# Side chains at the interface of a minibinder and an EthD family reductase

A phenylalanine on a β-strand is the landmark of this site, with helices and loops lying around it. The target is an EthD family reductase from Pseudomonadota, and its partner is a helical minibinder of 71 residues. Every complex described here is a computed model, and every binding outcome is a prediction rather than a measurement.

Target sequence: MIKLIVAIHRRPDMSPEAFHTHWRTQHAALVKNNPATQKYVRKYVQCHTTAESYAQGEAAFDGTAELWFDSAADRDAFFSDPDYLTHIQPDESRFADMTRTVFFVTEEEAVFECAVV

Starting binder: GPSPATRREIEKQRLLRENRRNLRDVQRKGARHARSAKRKGDTSSQAKLQALMYDYKIQVGKDMVARAEAL

In silico complex, binder last:
Amino acid sequence: MIKLIVAIHRRPDMSPEAFHTHWRTQHAALVKNNPATQKYVRKYVQCHTTAESYAQGEAAFDGTAELWFDSAADRDAFFSDPDYLTHIQPDESRFADMTRTVFFVTEEEAVFECAVV
Amino acid sequence: GPSPATRREIEKQRLLRENRRNLRDVQRKGARHARSAKRKGDTSSQAKLQALMYDYKIQVGKDMVARAEAL
């Protein structure tokens, strides 16, 4: 299983509030409900930069999108899928500055997990 | 403070500066990635994904510059 981390900057003409609202609501629904997501993505997590982080002036990004795939082939198939290209990709440019996105292809090493509830 | 028209012009010029810089950066990084991949003979799926992502980012950057120019 592999993990893709996408570090995201908001569009420069967009407030943090508008960015986080659109991403958390409209974009999240598009990703969750897309047949390509159901086919290829095993887990999807959004990490949203907090208001406290903005206030401290230390926010490196506006957030991350984290996606898990069974293989590199499934990752490439997802980003090439007509359902992704038609419905998810166009919405990305409505809130994210894709010229400044950074993607980081990783393999997770689970070192510790605390057993909670 | 500045008139509404002056504030709009200041914001337009800010967007143009940022969007043009970001487009140039993506074009430079994309060209560097393409040269490195060719030099190394790298045909991996990760290299191909990166190339596709640079093409997409460049198109978005051009659109963002064009939108700011039209303000």
């Amino acid at each position: 299983m592999i993990k893709l981390i996408v570090a995201i900057h908001r569009r420069p003409d967009m407030s943090p509030e508008a960015f986080h609202t659109h991403w958390r609501t409209q974009h999240a629904a598009l990703v969750k409900n897309n047949p390509a997501t159901q086919k290829y993505v095993r887990k999807y997590v959004q990490c949203h930069t907090t208001a406290e982080s903005y206030a401290q002036g230390e926010a490196a990004f506006d957030g991350t999108a984290e996606l898990w795939f069974d293989s590199a082939a499934d990752r490439d198939a997802f980003f090439s899928d007509p359902d992704y290209l038609t419905h998810i990709q166009p919405d990305e440019s409505r809130f994210a500055d894709m010229t400044r996105t950074v993607f980081f292809v990783t393999e997770e090493e689970a070192v510790f997990e605390c057993a909670v509830v | 403070g500045p008139s509404p028209a002056t504030r709009r012009e200041i914001e337009k010029q800010r967007l143009l500066r940022e969007n043009r810089r970001n487009l140039r950066d993506v074009q430079r990084k994309g060209a560097r990635h393409a040269r490195s991949a060719k030099r190394k003979g790298d045909t991996s799926s990760q290299a191909k994904l990166q190339a596709l992502m640079y093409d997409y980012k460049i198109q978005v950057g051009k659109d963002m510059v064009a939108r700011a120019e039209a303000l």

Each variant is made from the best design so far and compared with it.

## 1. Asn22→Arg

If you tried Asn22→Arg in the binder's first helix, what would you anticipate for binding?

A predicted decline, so Asn22 stays. Neither version can be placed reliably on the target, so contacts cannot explain why the longer, positive side chain does worse.

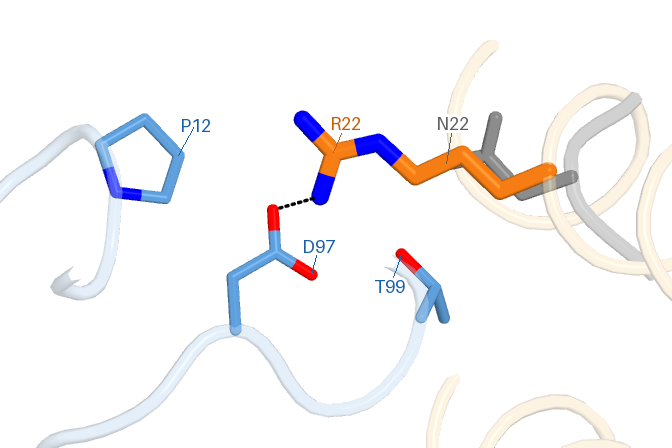
Asn22→Arg with the old binder laid onto the new pose, showing the old side chain in gray, the new one in orange and target Pro12, Asp97 and Thr99 in blue. Here and below, any dashes link polar atoms that lie close in one sampled model; the description keeps to bonds found in a majority of the models.

## 2. Ser45→His

Could Ser45→His, in the binder's second helix, weaken the interaction?

Unlikely; predicted binding stays similar, and Ser45 is kept. The binder's position is uncertain with either the small hydroxyl or the larger ring.

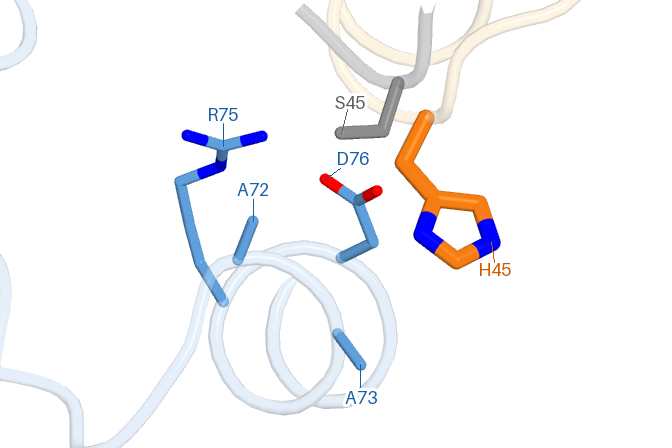
Ser45→His beside target Ala72, Ala73, Arg75 and Asp76.

## 3. Val26→Asp

Does Val26→Asp, in the first helix, weaken or strengthen binding?

It is predicted to weaken it, so Val26 remains. There is still no dependable docking to inspect, but the position may prefer a nonpolar side chain to a charged one.

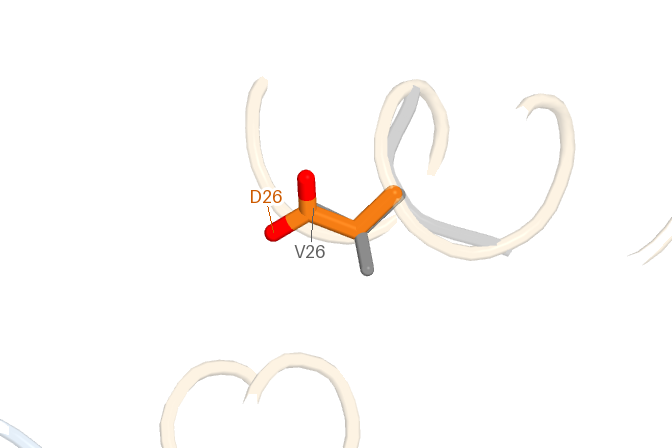
Val26→Asp with the old binder laid onto the new pose and no target residue near enough to draw.

## 4. Gln46→Ile

If we introduced Gln46→Ile in the second helix, should we expect the binder to improve?

No, expect no meaningful change, and Gln46 stays. Trading a polar amide for a branched hydrocarbon leaves the binding arrangement unresolved.

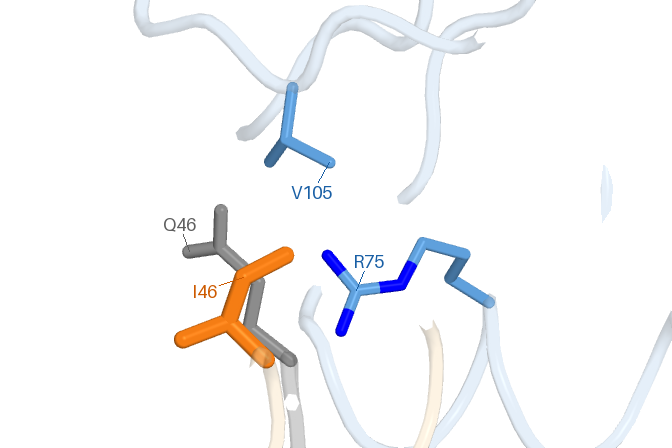
Gln46→Ile beside target Arg75 and Val105.

## 5. Arg67→Glu

What would you anticipate from Arg67→Glu, near the end of the second helix?

A large predicted improvement, and Glu67 is carried forward. The binder now takes up a well-defined position, with Glu67 forming a salt bridge to Arg11 in a target loop. The old arginine would have brought positive charge to that spot, so the reversal plausibly turns repulsion into attraction.

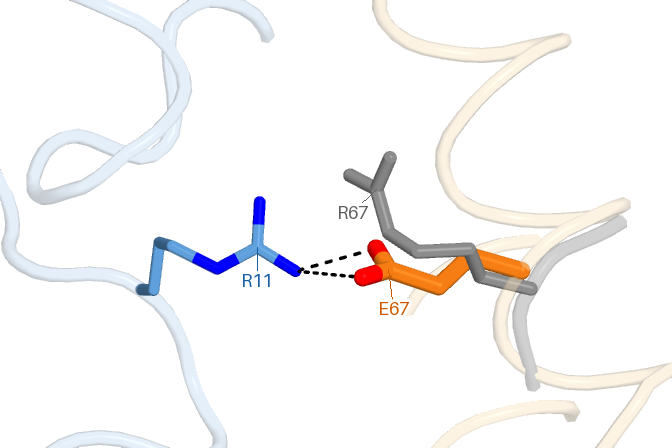
Arg67→Glu beside target Arg11.

## 6. Met53→Tyr

Could Met53→Tyr, in the second helix, weaken the interaction?

Yes, weaker binding is predicted, and Met53 stays. Both side chains rest against target Phe103, the strand phenylalanine, and binder Lys57 even gains contact with target Met98. The contacts do not explain the decline, though flexible methionine may fit more easily than a rigid ring.

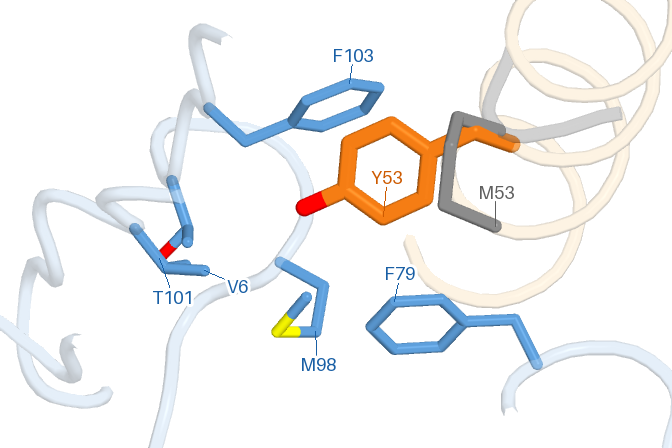
Met53→Tyr among target Val6, Phe79, Met98, Thr101 and Phe103.

## 7. Lys57→Glu

Does Lys57→Glu, in the second helix, weaken or strengthen binding?

It weakens predicted binding greatly, so Lys57 is retained. Lysine donates a hydrogen bond to the backbone of target Thr101, whereas the glutamate variant has no reliable placement. A carboxylate cannot donate that bond and is poorly suited to facing backbone oxygens, which probably accounts for the loss.

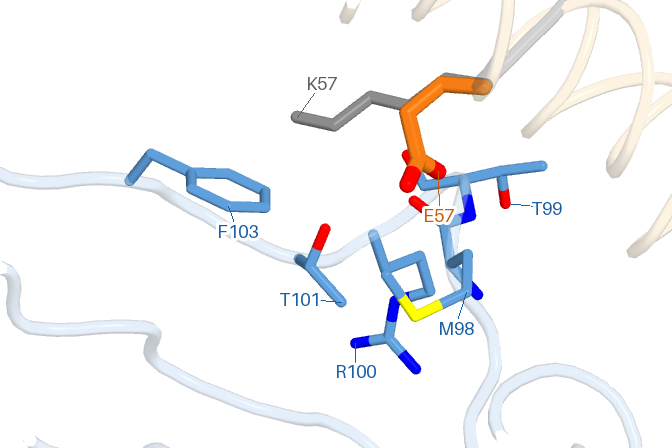
Lys57→Glu laid onto the earlier design's pose, with target Met98, Thr99, Arg100, Thr101 and Phe103.

## 8. Glu18→Ala

Should we expect Glu18→Ala, in the first helix, to improve the binder?

No, expect a decline, and Glu18 stays. Glutamate lies against target Pro12, although it also sits near the like charge of target Asp97. Alanine removes that charge but makes no lasting contact with the target. Side-chain bulk may be worth more here than relief from repulsion.

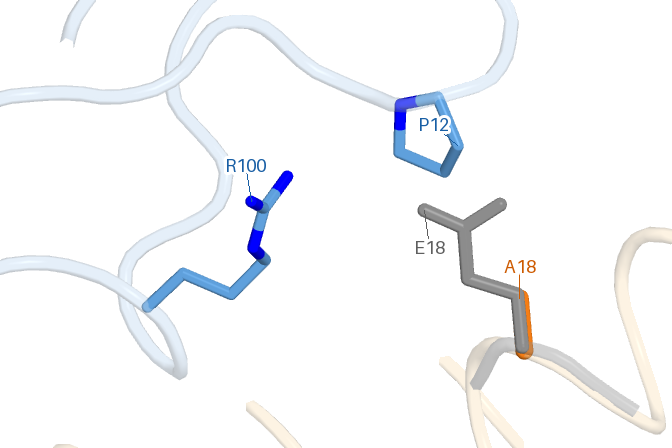
Glu18→Ala beside target Pro12 and Arg100.

## 9. Leu49→Phe

If you tried Leu49→Phe in the second helix, how would you expect binding to respond?

With a large predicted gain, so Phe49 joins Glu67. Leucine touches target Phe79, while phenylalanine nestles among target Leu4, Arg75, Phe79, Phe103 and Val105. The broad ring appears to fill a mostly hydrophobic pocket between helix and strands.

Elsewhere, binder Gln50 gains a hydrogen bond to the backbone of target Phe103, and binder Lys57 meets target Met98. Binder Tyr56 loses its bond to the backbone of target Gln89.

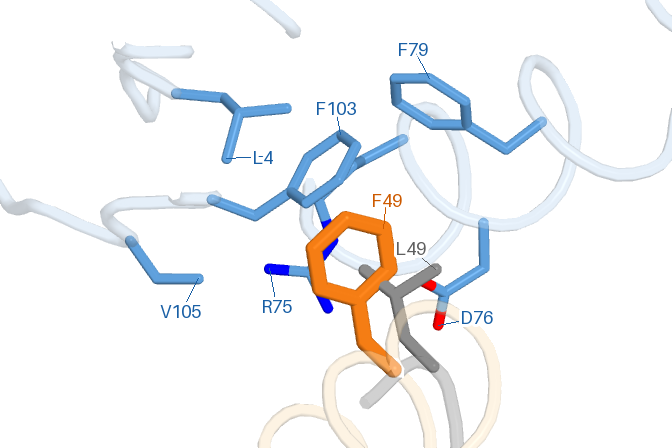
Leu49→Phe among target Leu4, Arg75, Asp76, Phe79, Phe103 and Val105.

## 10. Tyr56→Arg

Could Tyr56→Arg, in the second helix, weaken the interaction?

Unlikely; it is predicted to stay similar, and Tyr56 is kept. Tyrosine leans on target Gln89 and Met98 and hydrogen-bonds to target Glu92. Arginine instead bonds to the backbone of target Phe79, which may offset what it gives up.

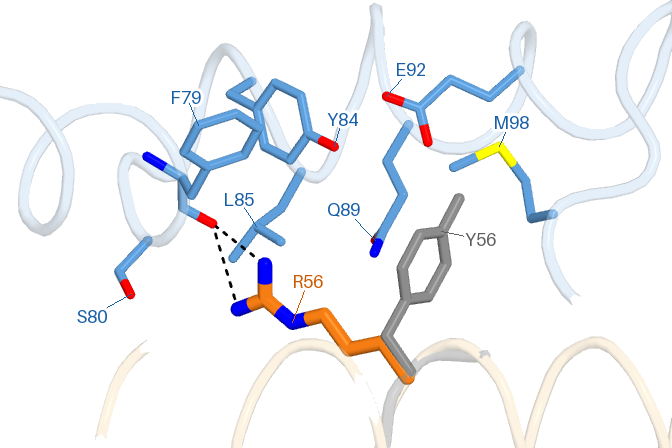
Tyr56→Arg with target Phe79, Tyr84, Gln89, Glu92 and Met98.

## 11. Tyr56→Asp

Does Tyr56→Asp weaken or strengthen binding?

It sharply weakens modeled binding, so Tyr56 stays again. Aspartate hydrogen-bonds to target Tyr84 and Gln89 and still touches Gln89, but it loses target Met98 and puts negative charge near Glu92, tyrosine's former partner. Since arginine is tolerated, that repulsion is a likely cause.

Other contacts shift too. Binder Arg14 and Leu15 let go of target Pro12, and binder Gln46 leaves target Val105. New contacts from binder Val26, Ser45 and Phe49 to target Thr99, Arg75 and Asp76, respectively, do not make up the difference.

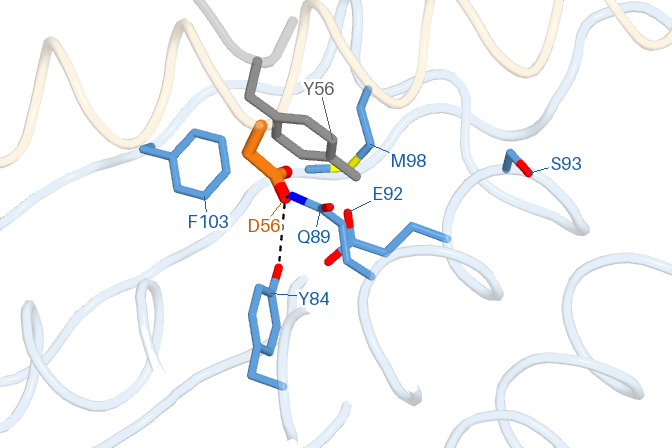
Tyr56→Asp with target Tyr84, Gln89, Glu92 and Met98.

## 12. Phe49→Glu + Tyr56→Trp

If we introduced Phe49→Glu + Tyr56→Trp in the second helix, should we expect an improvement?

No, expect a steep decline, and neither replacement is kept. The pocket contacts of Phe49 and the hydrogen bond of Tyr56 give way to a complex with no trustworthy arrangement. Burying a charge among hydrophobic residues is a plausible cause, but tryptophan's share cannot be separated out.

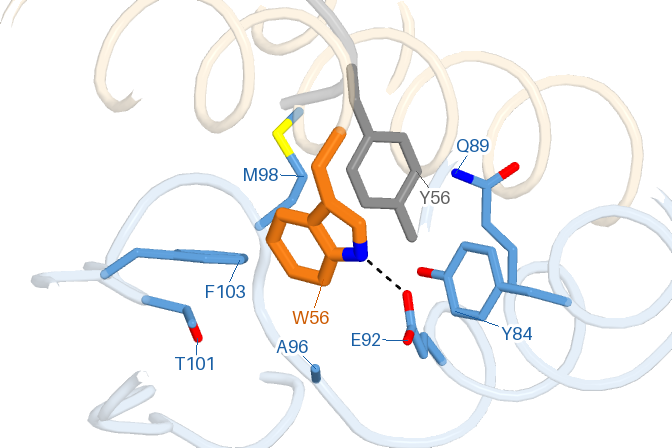
Tyr56→Trp with target Tyr84, Gln89, Glu92, Met98 and Phe103.

## 13. Glu18→Ile + Lys57→Arg

What would you anticipate from Glu18→Ile + Lys57→Arg, one in each helix?

A predicted improvement, and both are carried forward. Ile18 keeps the contact with target Pro12 without carrying a charge. Arg57, like lysine, lies against target Met98 and Phe103, but its guanidinium group extends the backbone hydrogen bonding from target Thr101 to Met98 and Thr99 as well.

Binder Val26 also comes to rest on target Thr99, while binder Glu67 now sits near the like charge of target Asp13. Either replacement, or both, could be responsible for the gain.

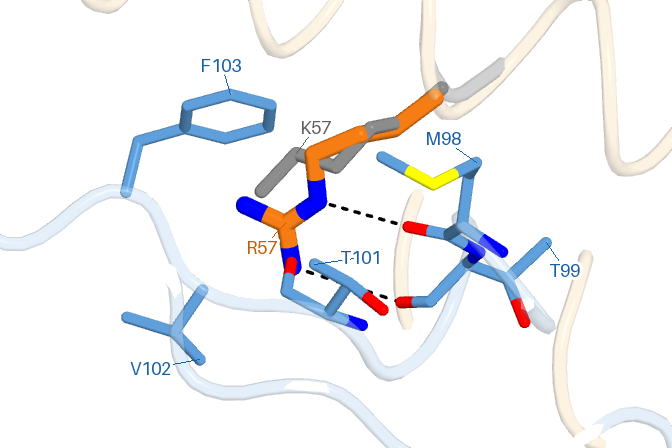
Lys57→Arg beside target Met98, Thr99, Thr101, Val102 and Phe103.

## 14. Val26→Ala

Could Val26→Ala, in the first helix, weaken the interaction?

Yes, the predicted loss is large, and Val26 stays. Valine sits against target Thr99, which alanine only grazes, and binder Arg57 loses its bond to the backbone of target Met98. Together with the aspartate result, this suggests that nonpolar bulk here steadies the binder against the loop.

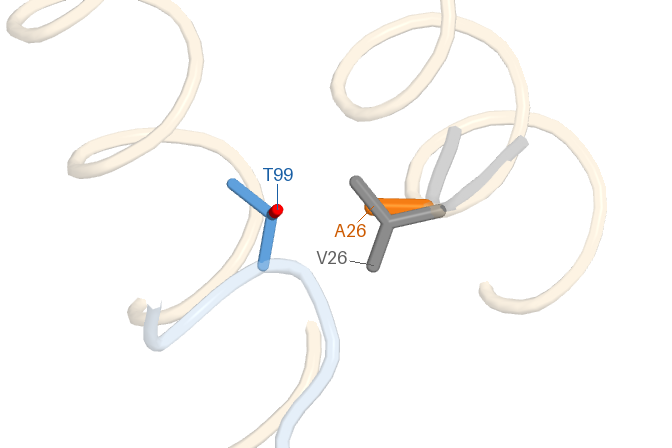
Val26→Ala beside target Thr99.

## 15. Met64→Phe

Does Met64→Phe, in the second helix, weaken or strengthen binding?

Neither; predicted binding is steady, and Met64 remains. Methionine contacts target Pro12 and Asp97, whereas phenylalanine contacts target Arg11, Ser93 and Asp97. It looks like an even exchange of one surface for another.

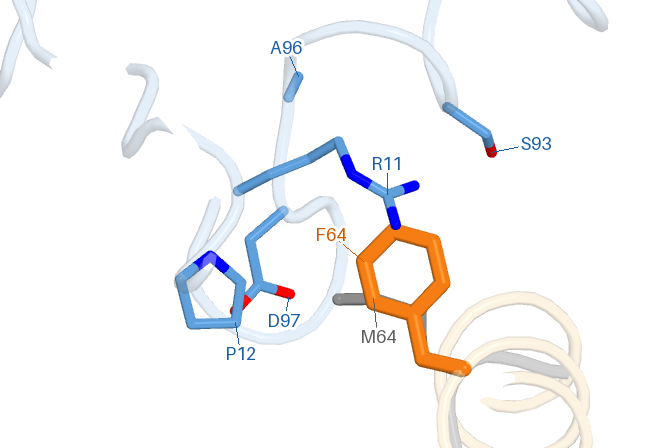
Met64→Phe among target Arg11, Pro12, Ser93, Ala96 and Asp97.

## 16. Ile18→Leu

Should we expect Ile18→Leu, in the first helix, to improve the binder?

No, expect no meaningful change, so Ile18 is kept. Isoleucine fits against target Pro12, while leucine hardly reaches it. Close contact with Pro12 therefore seems dispensable at this position, and its loss alone does not explain alanine's earlier decline.

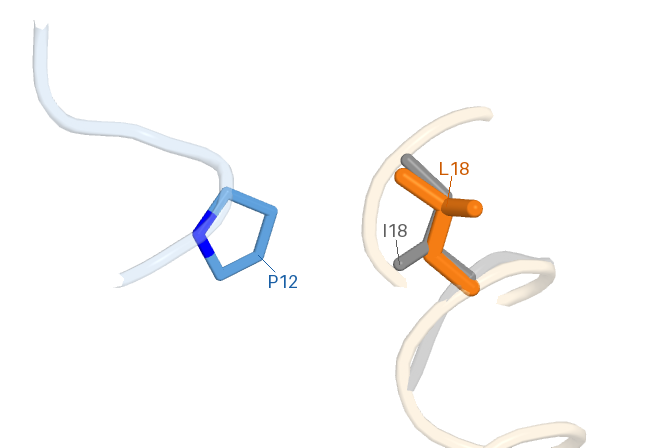
Ile18→Leu beside target Pro12.

## Which design ranks highest?

Variant 13 does, carrying Glu18→Ile + Leu49→Phe + Lys57→Arg + Arg67→Glu relative to the start. It is predicted to bind far better than the starting design, and its interface is modeled with confidence.

Its sequence: GPSPATRREIEKQRLLRINRRNLRDVQRKGARHARSAKRKGDTSSQAKFQALMYDYRIQVGKDMVAEAEAL

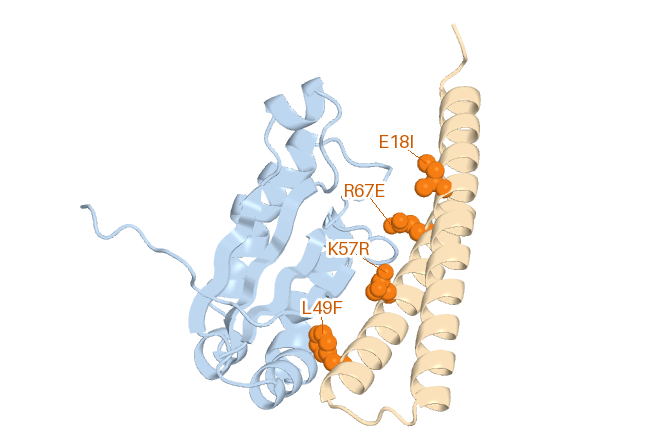
The whole final complex, with the target in pale blue, the binder in pale orange and side chains that differ from the start as orange spheres.

## What does this target want from a binder?

The predictions favor an interface carried mainly by the binder's second helix. Position 49 suits an aromatic ring in the pocket around target Phe79 and Phe103, with a flexible methionine nearby at 53. Position 57 calls for a long, positive hydrogen-bond donor facing the target backbone around Thr101, and position 67 for an acid opposite target Arg11.

On the first helix, the models favor valine at 26 against target Thr99 and something larger than alanine at 18, where isoleucine and leucine fare alike. There is also latitude for tyrosine or arginine at binder position 56, and for methionine or phenylalanine at 64.

The predictions argue against acids at binder positions 26, 56 and 57, and probably at 49, where glutamate appears only alongside another replacement. They also disfavor alanine at 18 or 26, tyrosine at 53, and arginine at 22 or 67.